Mutating a nanobody against a bacterial DNA polymerase subunit beta

The target is a bacterial DNA polymerase subunit beta, possibly a single domain of it: MNRHAIEKLLAAHRAELGALGVRALSVFGSVARNEAGPQSDVDLLVEFEGTADFDRYMDLKFYLEDLLGRRVDLVTRGALRPRLQQIVEREAVRVA

The starting binder is a nanobody of 116 residues: EVQLVESGGGLVQAGGSLGLSCSASGLSPGYNLRGWYRQAPGKQREFVARINRVGTTDYADTVKGRFTISRDNAKNTVYLQMNSLKPEDTAVYYCSSPRFGRPEYWGQGTLVTVSS

Predicted complex (target, then binder):
């Protein structure tokens, strides 16, 4: 699934993402570089409205995996390790 | 018409095992997330386990290590294997097909009674 397809699908479900507490959602990694294979995991960076907790994170992960039909590596901005921070700064693209 | 049908409930002694199944019909292709909830007499319905389209699972703390959720996509069926059952597991067990992490469709429920 390419970046444009993900953006279109997420735009169609913006109200649901809002109900799950999403302020912003960005793709990075192979999908952002248009290098993803058909079975690639999708790397997503999320910013939540208000506090983020494990239940909220898991609800969103379950929803996104159902929606996209792919495993999702979901990362919050506060959990970015230095290597991921460099990747995000270089290549992350806002998709919702 | 959407139908979720639970089966496999019954009476079992403490320490025993029981397998539940939930078959689904009439669901749109995008409704693959399935969950199990349970309700004991006089209590609110509580989450037990869930599994999504890609096989990711989640369990309530009270059942972790004892219960296993799985699915068979070809049969559109979700299973709950319950081991090391305790009297406090006694409840009506409901299958659900949730949206946004909230249940939307519900089955009729199947009673599990665990005797000491």
């Amino acid at each position: 699934m390419n970046r444009h397809a993900i953006e279109k699908l997420l735009a169609a479900h913006r109200a649901e993402l809002g109900a799950l507490g999403v302020r912003a959602l960005s793709v990075f990694g192979s999908v952002a570089r248009n290098e993803a294979g058909p079975q690639s995991d999708v790397d997503l960076l999320v910013e939540f409205e208000g506090t983020a907790d494990f239940d909220r994170y898991m609800d969103l992960k379950f929803y996104l995996e159902d929606l996209l039909g792919r495993r999702v590596d979901l990362v919050t901005r506060g959990a970015l390790r230095p290597r991921l921070q460099q990747i995000v700064e270089r290549e992350a693209v806002r998709v919702a | 018409e959407v139908q979720l049908v639970e089966s496999g409930g019954g009476l079992v002694q403490a320490g025993g095992s029981l397998g539940l199944s939930c078959s689904a019909s009439g669901l749109s292709p995008g409704y693959n997330l399935r969950g199990w909830y349970r309700q004991a007499p006089g209590k609110q319905r509580e989450f037990v386990a869930r599994i999504n389209r890609v096989g990711t699972t989640d369990y309530a703390d009270t059942v972790k290590g004892r219960f296993t959720i799985s699915r068979d996509n070809a049969k559109n069926t979700v299973y709950l294997q319950m081991n090391s059952l305790k009297p406090e597991d006694t409840a009506v067990y409901y299958c659900s097909s949730p949206r946004f992490g909230r249940p939307e469709y519900w089955g009729q429920g199947t009673l599990v009674t665990v005797s000491s």

The site is a mostly helical surface where the target's aromatic F62 and Y63 lie among the acidic E16, D59, E65 and D66, next to a loop carrying G69, R70 and R71. Numbering runs sequentially along each chain and follows no antibody scheme. Nothing here is measured in a lab: every structure and effect is a computed prediction. Each round mutates the best design so far, called the reference, and is judged against it.

Would T56→W be preferred over the starting design for engaging the target? No, the reference is predicted to bind far better. In CDR2, T56 rests against the target's F62 and hydrogen-bonds to its E65 and R71. With tryptophan, the nanobody cannot be placed reliably. The large ring probably neither fits nor replaces those bonds.

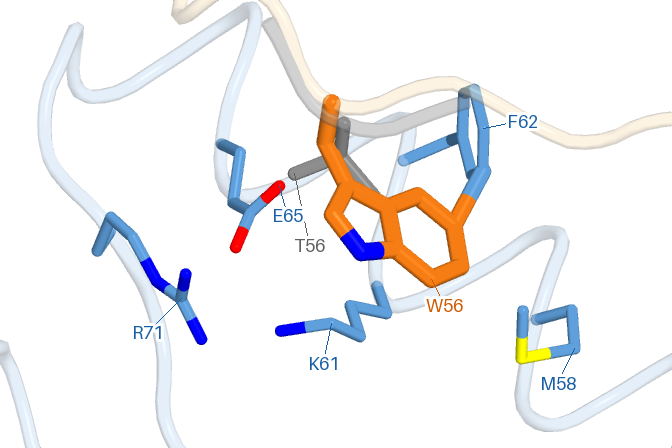
T56→W is shown near target F62, E65 and R71, with the old side chain gray, the new one orange and target residues blue. Here and below, any dashes link polar atoms that lie close in one sampled model; the discussion ignores those that don't recur across predictions.

Is the predicted effect of R50→I on affinity enhancing, neutral or detrimental? Strongly detrimental. R50, also in CDR2, forms a salt bridge with target D59 and leans on target F62. Isoleucine has no charge to offer D59, which may explain why no convincing complex emerges.

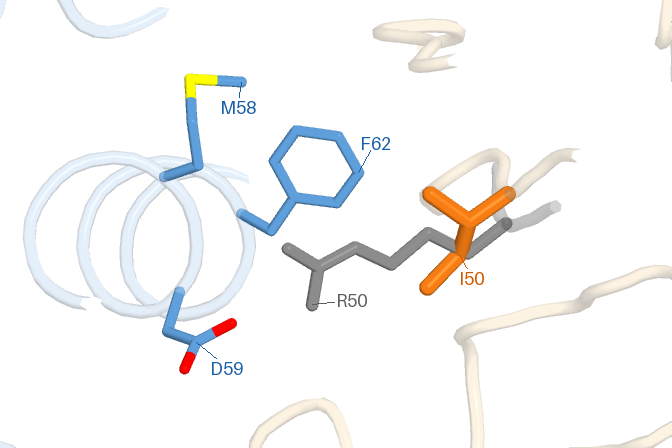
R50→I is shown with target M58, D59 and F62.

Assuming R50→K + D58→L were built, would it beat the reference at binding? By prediction, most likely yes. Lysine keeps the bridge to target D59 and the contact with F62. At CDR2 position 58, aspartate meets only the target's F62, whereas leucine also reaches its F54. A hydrophobic side chain plausibly suits these rings better, though this round cannot divide the credit. Both mutations enter the reference.

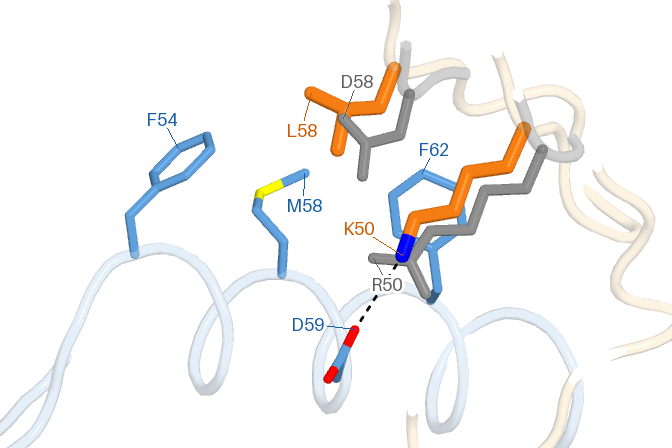
R50→K + D58→L is shown with target F54, M58, D59 and F62.

How does binding shift, if at all, with I51→V + F100→H? Predicted binding stays about level. CDR2 position 51 only grazes target F62 with either residue. In CDR3, F100 lies against target E16, and histidine keeps that contact while adding target L20. The added contact brings no evident net gain, and neither mutation is kept.

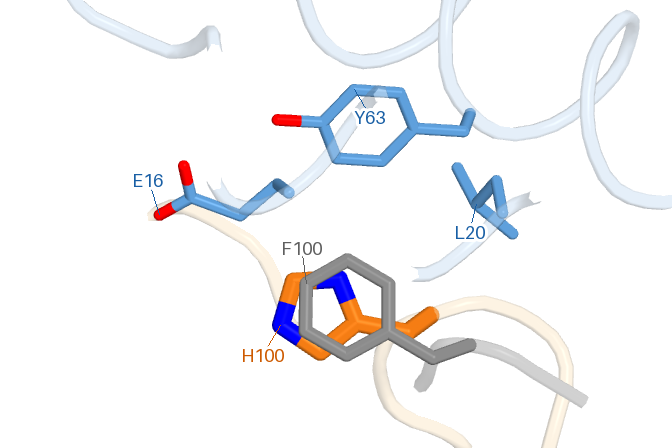
F100→H is shown with target E16, L20 and Y63.

If we swap in N52→G, does the binder hold on any differently? Yes, it is predicted to hold on better. In CDR2, N52 touches target F62 and hydrogen-bonds to target E65. Glycine scarcely reaches F62, and the backbone of the binder's R53 also loses a hydrogen bond to target D66. These losses do not explain the gain, though glycine may relieve crowding or strain in the loop. G52 is carried forward.

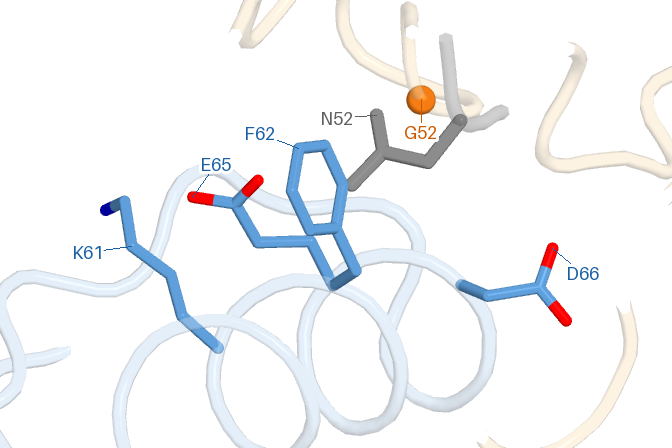
N52→G is shown with target F62, E65 and D66.

Does T56→D weaken or strengthen binding? It greatly weakens predicted binding. Threonine's contacts with target F62, E65 and R71 give way to an uncertain placement. Aspartate could in principle pair with R71, but it would also bring a negative charge close to E65, a likely source of repulsion.

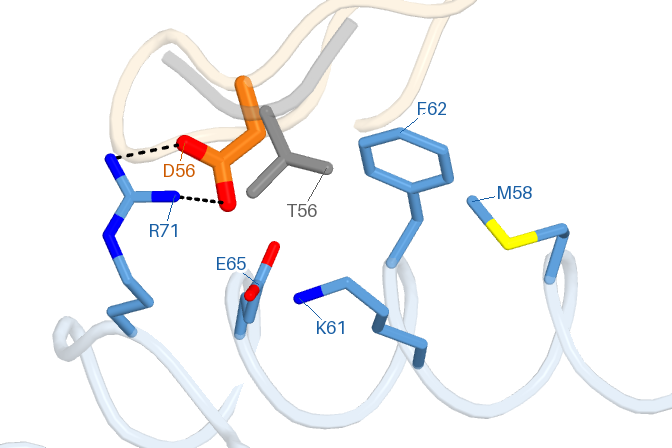
T56→D is shown with target F62, E65 and R71.

Would G52→L + G101→N be preferred over the reference? No, the reference is expected to bind far better. G52 only brushes target F62, as G101 in CDR3 does target D59, yet replacing both leaves no dependable binding arrangement. Leucine may crowd CDR2, but either mutation could be responsible.

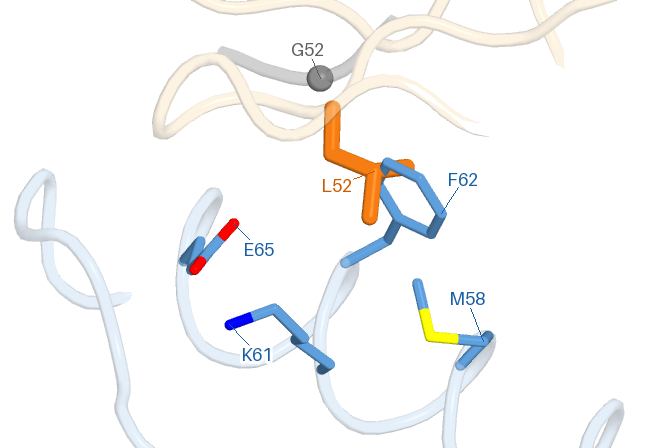
G52→L is shown near target F62 and E65, with the variant laid onto the earlier design's pose.

How should R53→Y + V54→T be classed: enhancing, neutral or detrimental? Severely detrimental to computed affinity. In CDR2, R53 lies against target D66 and G69 and hydrogen-bonds to the D66 backbone. Its neighbour V54 nestles against target E65, G69 and R70, with a backbone hydrogen bond to R71. The variant has no trustworthy placement. Tyrosine removes a flexible cation from an acidic surface and threonine adds polarity at a packed position, so either could hurt.

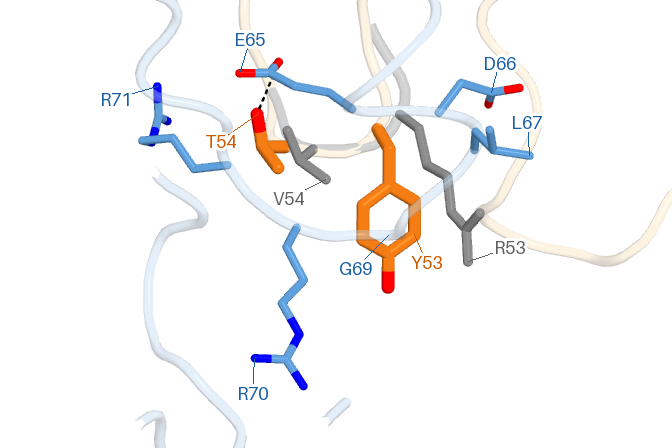
R53→Y + V54→T is shown with target E65, D66, G69, R70 and R71.

If L58→G were built, would it beat the reference? Probably not; its predicted binding falls far short. In the current reference, L58 covers the target's F54, M58 and F62, while glycine retains only a glancing contact with F62. This suggests that covering the hydrophobic patch matters a good deal.

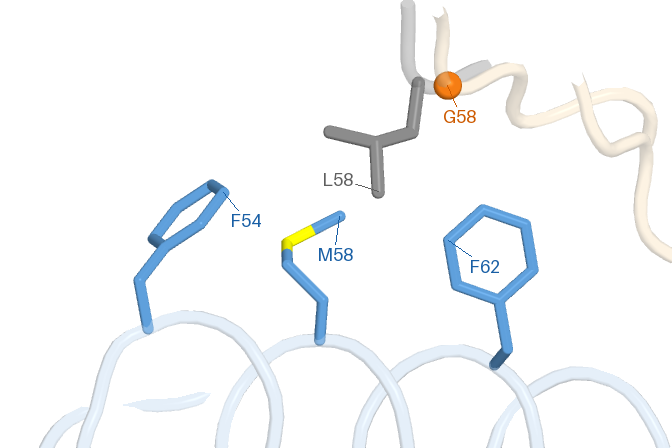
L58→G is shown with target F54, M58 and F62.

Which way, if any, does binding shift with K50→R + T56→I? It shifts sharply downward in the prediction, and the nanobody docks differently. Position 56 leaves target F62, E65 and R71 for E16, A19, L20 and Y63. Arginine keeps lysine's partners, target D59 and F62, and adds a salt bridge to D66 and contact with Y63. Losing threonine's hydroxyl may release the original arrangement, although the two mutations are not separated here.

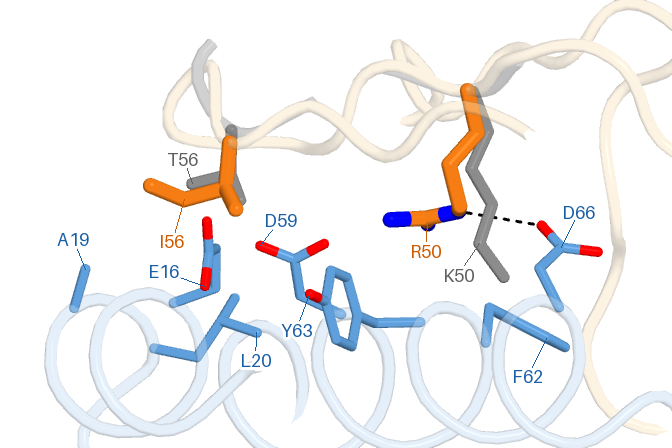
K50→R + T56→I is shown with target E16, A19, L20, D59, F62, Y63 and D66, with the old binder laid onto the new pose.

With G52→Y swapped in, does the binder's hold change? Yes, it loses much of its predicted hold. Glycine makes only faint contact with target F62, and tyrosine yields no credible complex. Since glycine also outperforms asparagine, and the leucine-containing variant fares badly, there seems to be little room here for a side chain.

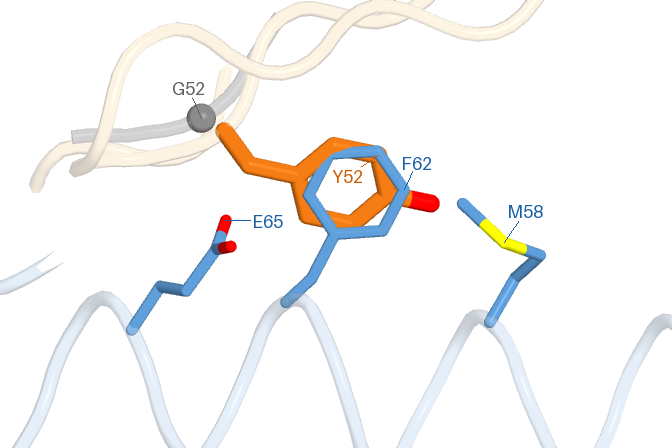
G52→Y is shown near target M58, F62 and E65, with the variant laid onto the earlier design's pose.

Does T56→N weaken or strengthen binding? It weakens modelled binding by a wide margin. Asparagine is neutral and can form hydrogen bonds, yet the variant finds no well-defined position on the target. Polarity alone appears insufficient. Threonine's short, branched shape probably presents a hydroxyl to target E65 and R71 while still fitting against F62.

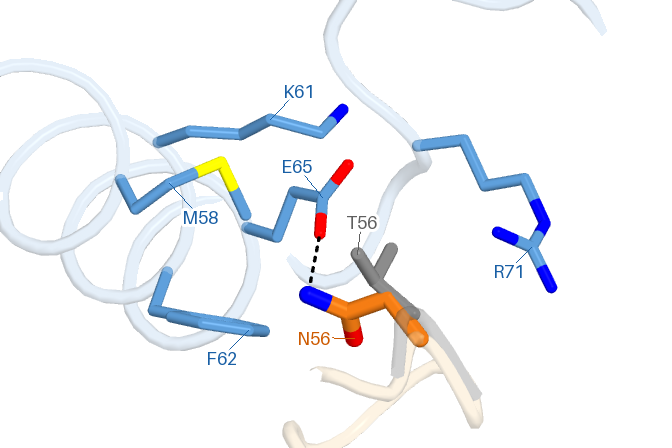
T56→N is shown with target F62, E65 and R71.

Would L33→I + G101→L be preferred for engaging the target? Yes, it is predicted to bind better. CDR1 position 33 sits against target F62 before and after. In CDR3, a glycine that skims target D59 becomes a leucine resting on target E16. The binder's N32 also gains a hydrogen bond to target D66, and its F100 gains contact with target A19 and L20. The broader interface may explain the benefit, which belongs to the pair. Both mutations join the reference.

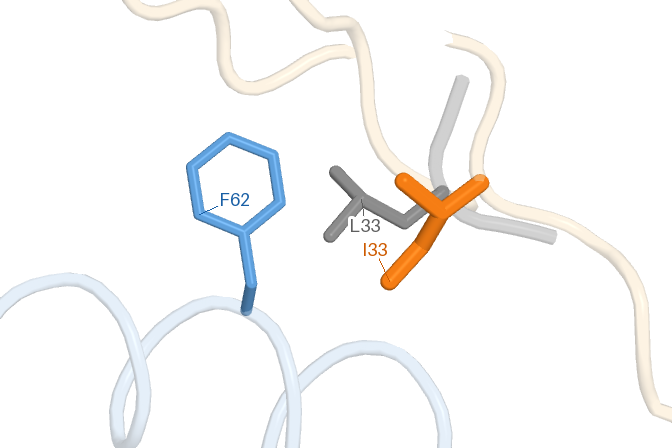
L33→I is shown with target F62.

Is R53→K enhancing, neutral or detrimental? Detrimental to predicted affinity. Lysine keeps the charge and the packing against target D66 and G69, but loses the hydrogen bond to the D66 backbone. Elsewhere, the binder's F100 loses target A19 while its I33 gains target D66. Arginine's longer reach and guanidinium group seem to supply something that charge alone does not.

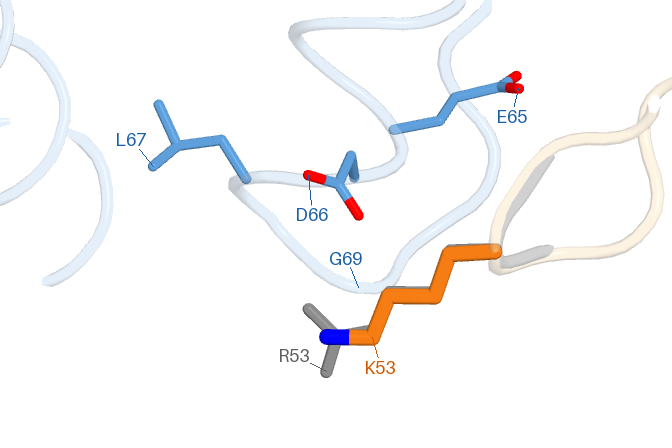
R53→K is shown with target E65, D66, L67 and G69.

Supposing K50→R were built alone, would it beat the reference? Probably not; it is expected to bind less well. Both residues bridge to target D59 and touch F62, and the binder's I33 even gains contact with target D66, so the contacts do not account for the decline. The result does suggest that lysine contributes to the earlier gain from R50→K + D58→L.

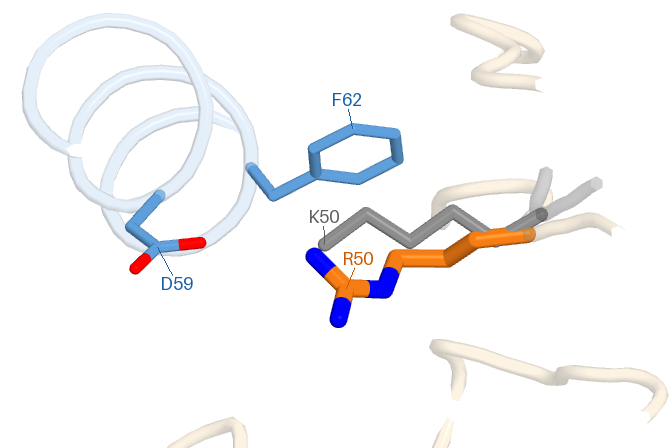
K50→R is shown with target D59 and F62.

How does binding shift, if at all, with K50→N + V54→Q? Predicted binding drops steeply, and the variant cannot be docked with any certainty. Asparagine cannot form lysine's salt bridge to target D59. Glutamine is longer and more polar than the valine tucked against target E65, G69, R70 and R71. The result echoes R50→I, but either mutation may contribute.

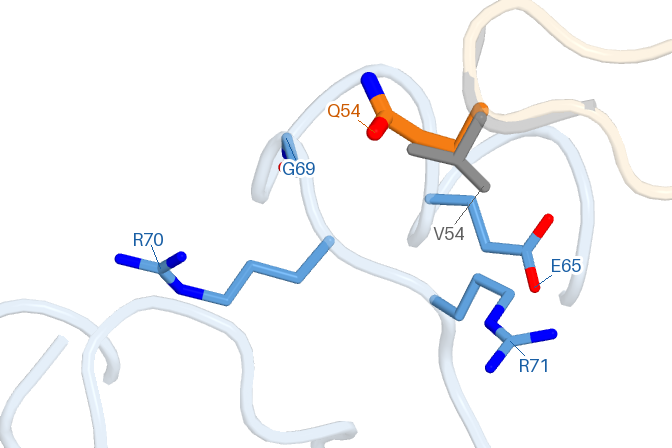
V54→Q is shown with target E65, G69, R70 and R71.

The best design carries L33→I + R50→K + N52→G + D58→L + G101→L. Its interface is modelled with confidence, and it is predicted to bind far better than the starting nanobody.

Its sequence is: EVQLVESGGGLVQAGGSLGLSCSASGLSPGYNIRGWYRQAPGKQREFVAKIGRVGTTLYADTVKGRFTISRDNAKNTVYLQMNSLKPEDTAVYYCSSPRFLRPEYWGQGTLVTVSS

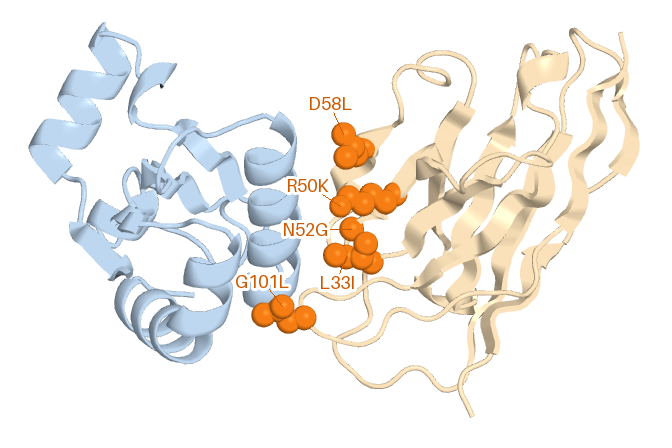
The whole final complex is shown with the target pale blue, the binder pale orange and the side chains that differ from the start as orange spheres.

The predictions favor a binder whose CDR2 surrounds the target's F62 while satisfying the charged residues nearby. Binder position 50 wants a positive charge for target D59, with lysine ahead of arginine. Position 56 wants threonine for target E65 and R71, position 58 a hydrophobic side chain such as leucine for target F54, M58 and F62, and position 52 glycine. Arginine at 53 reaches the backbone of target D66. Valine at 54 fits against the target's loop, though it is never varied alone.

Outside CDR2, the binder's I33 and L101 are favored as a pair, with its N32 bonding to target D66 and its F100 spreading over target E16, A19, L20 and Y63. The predictions argue against bulk at 52, removing the charge at 50, stripping the side chain from 58, and putting a larger or acidic residue at 56. Even exchanging lysine and arginine, at either 50 or 53, costs this design predicted affinity.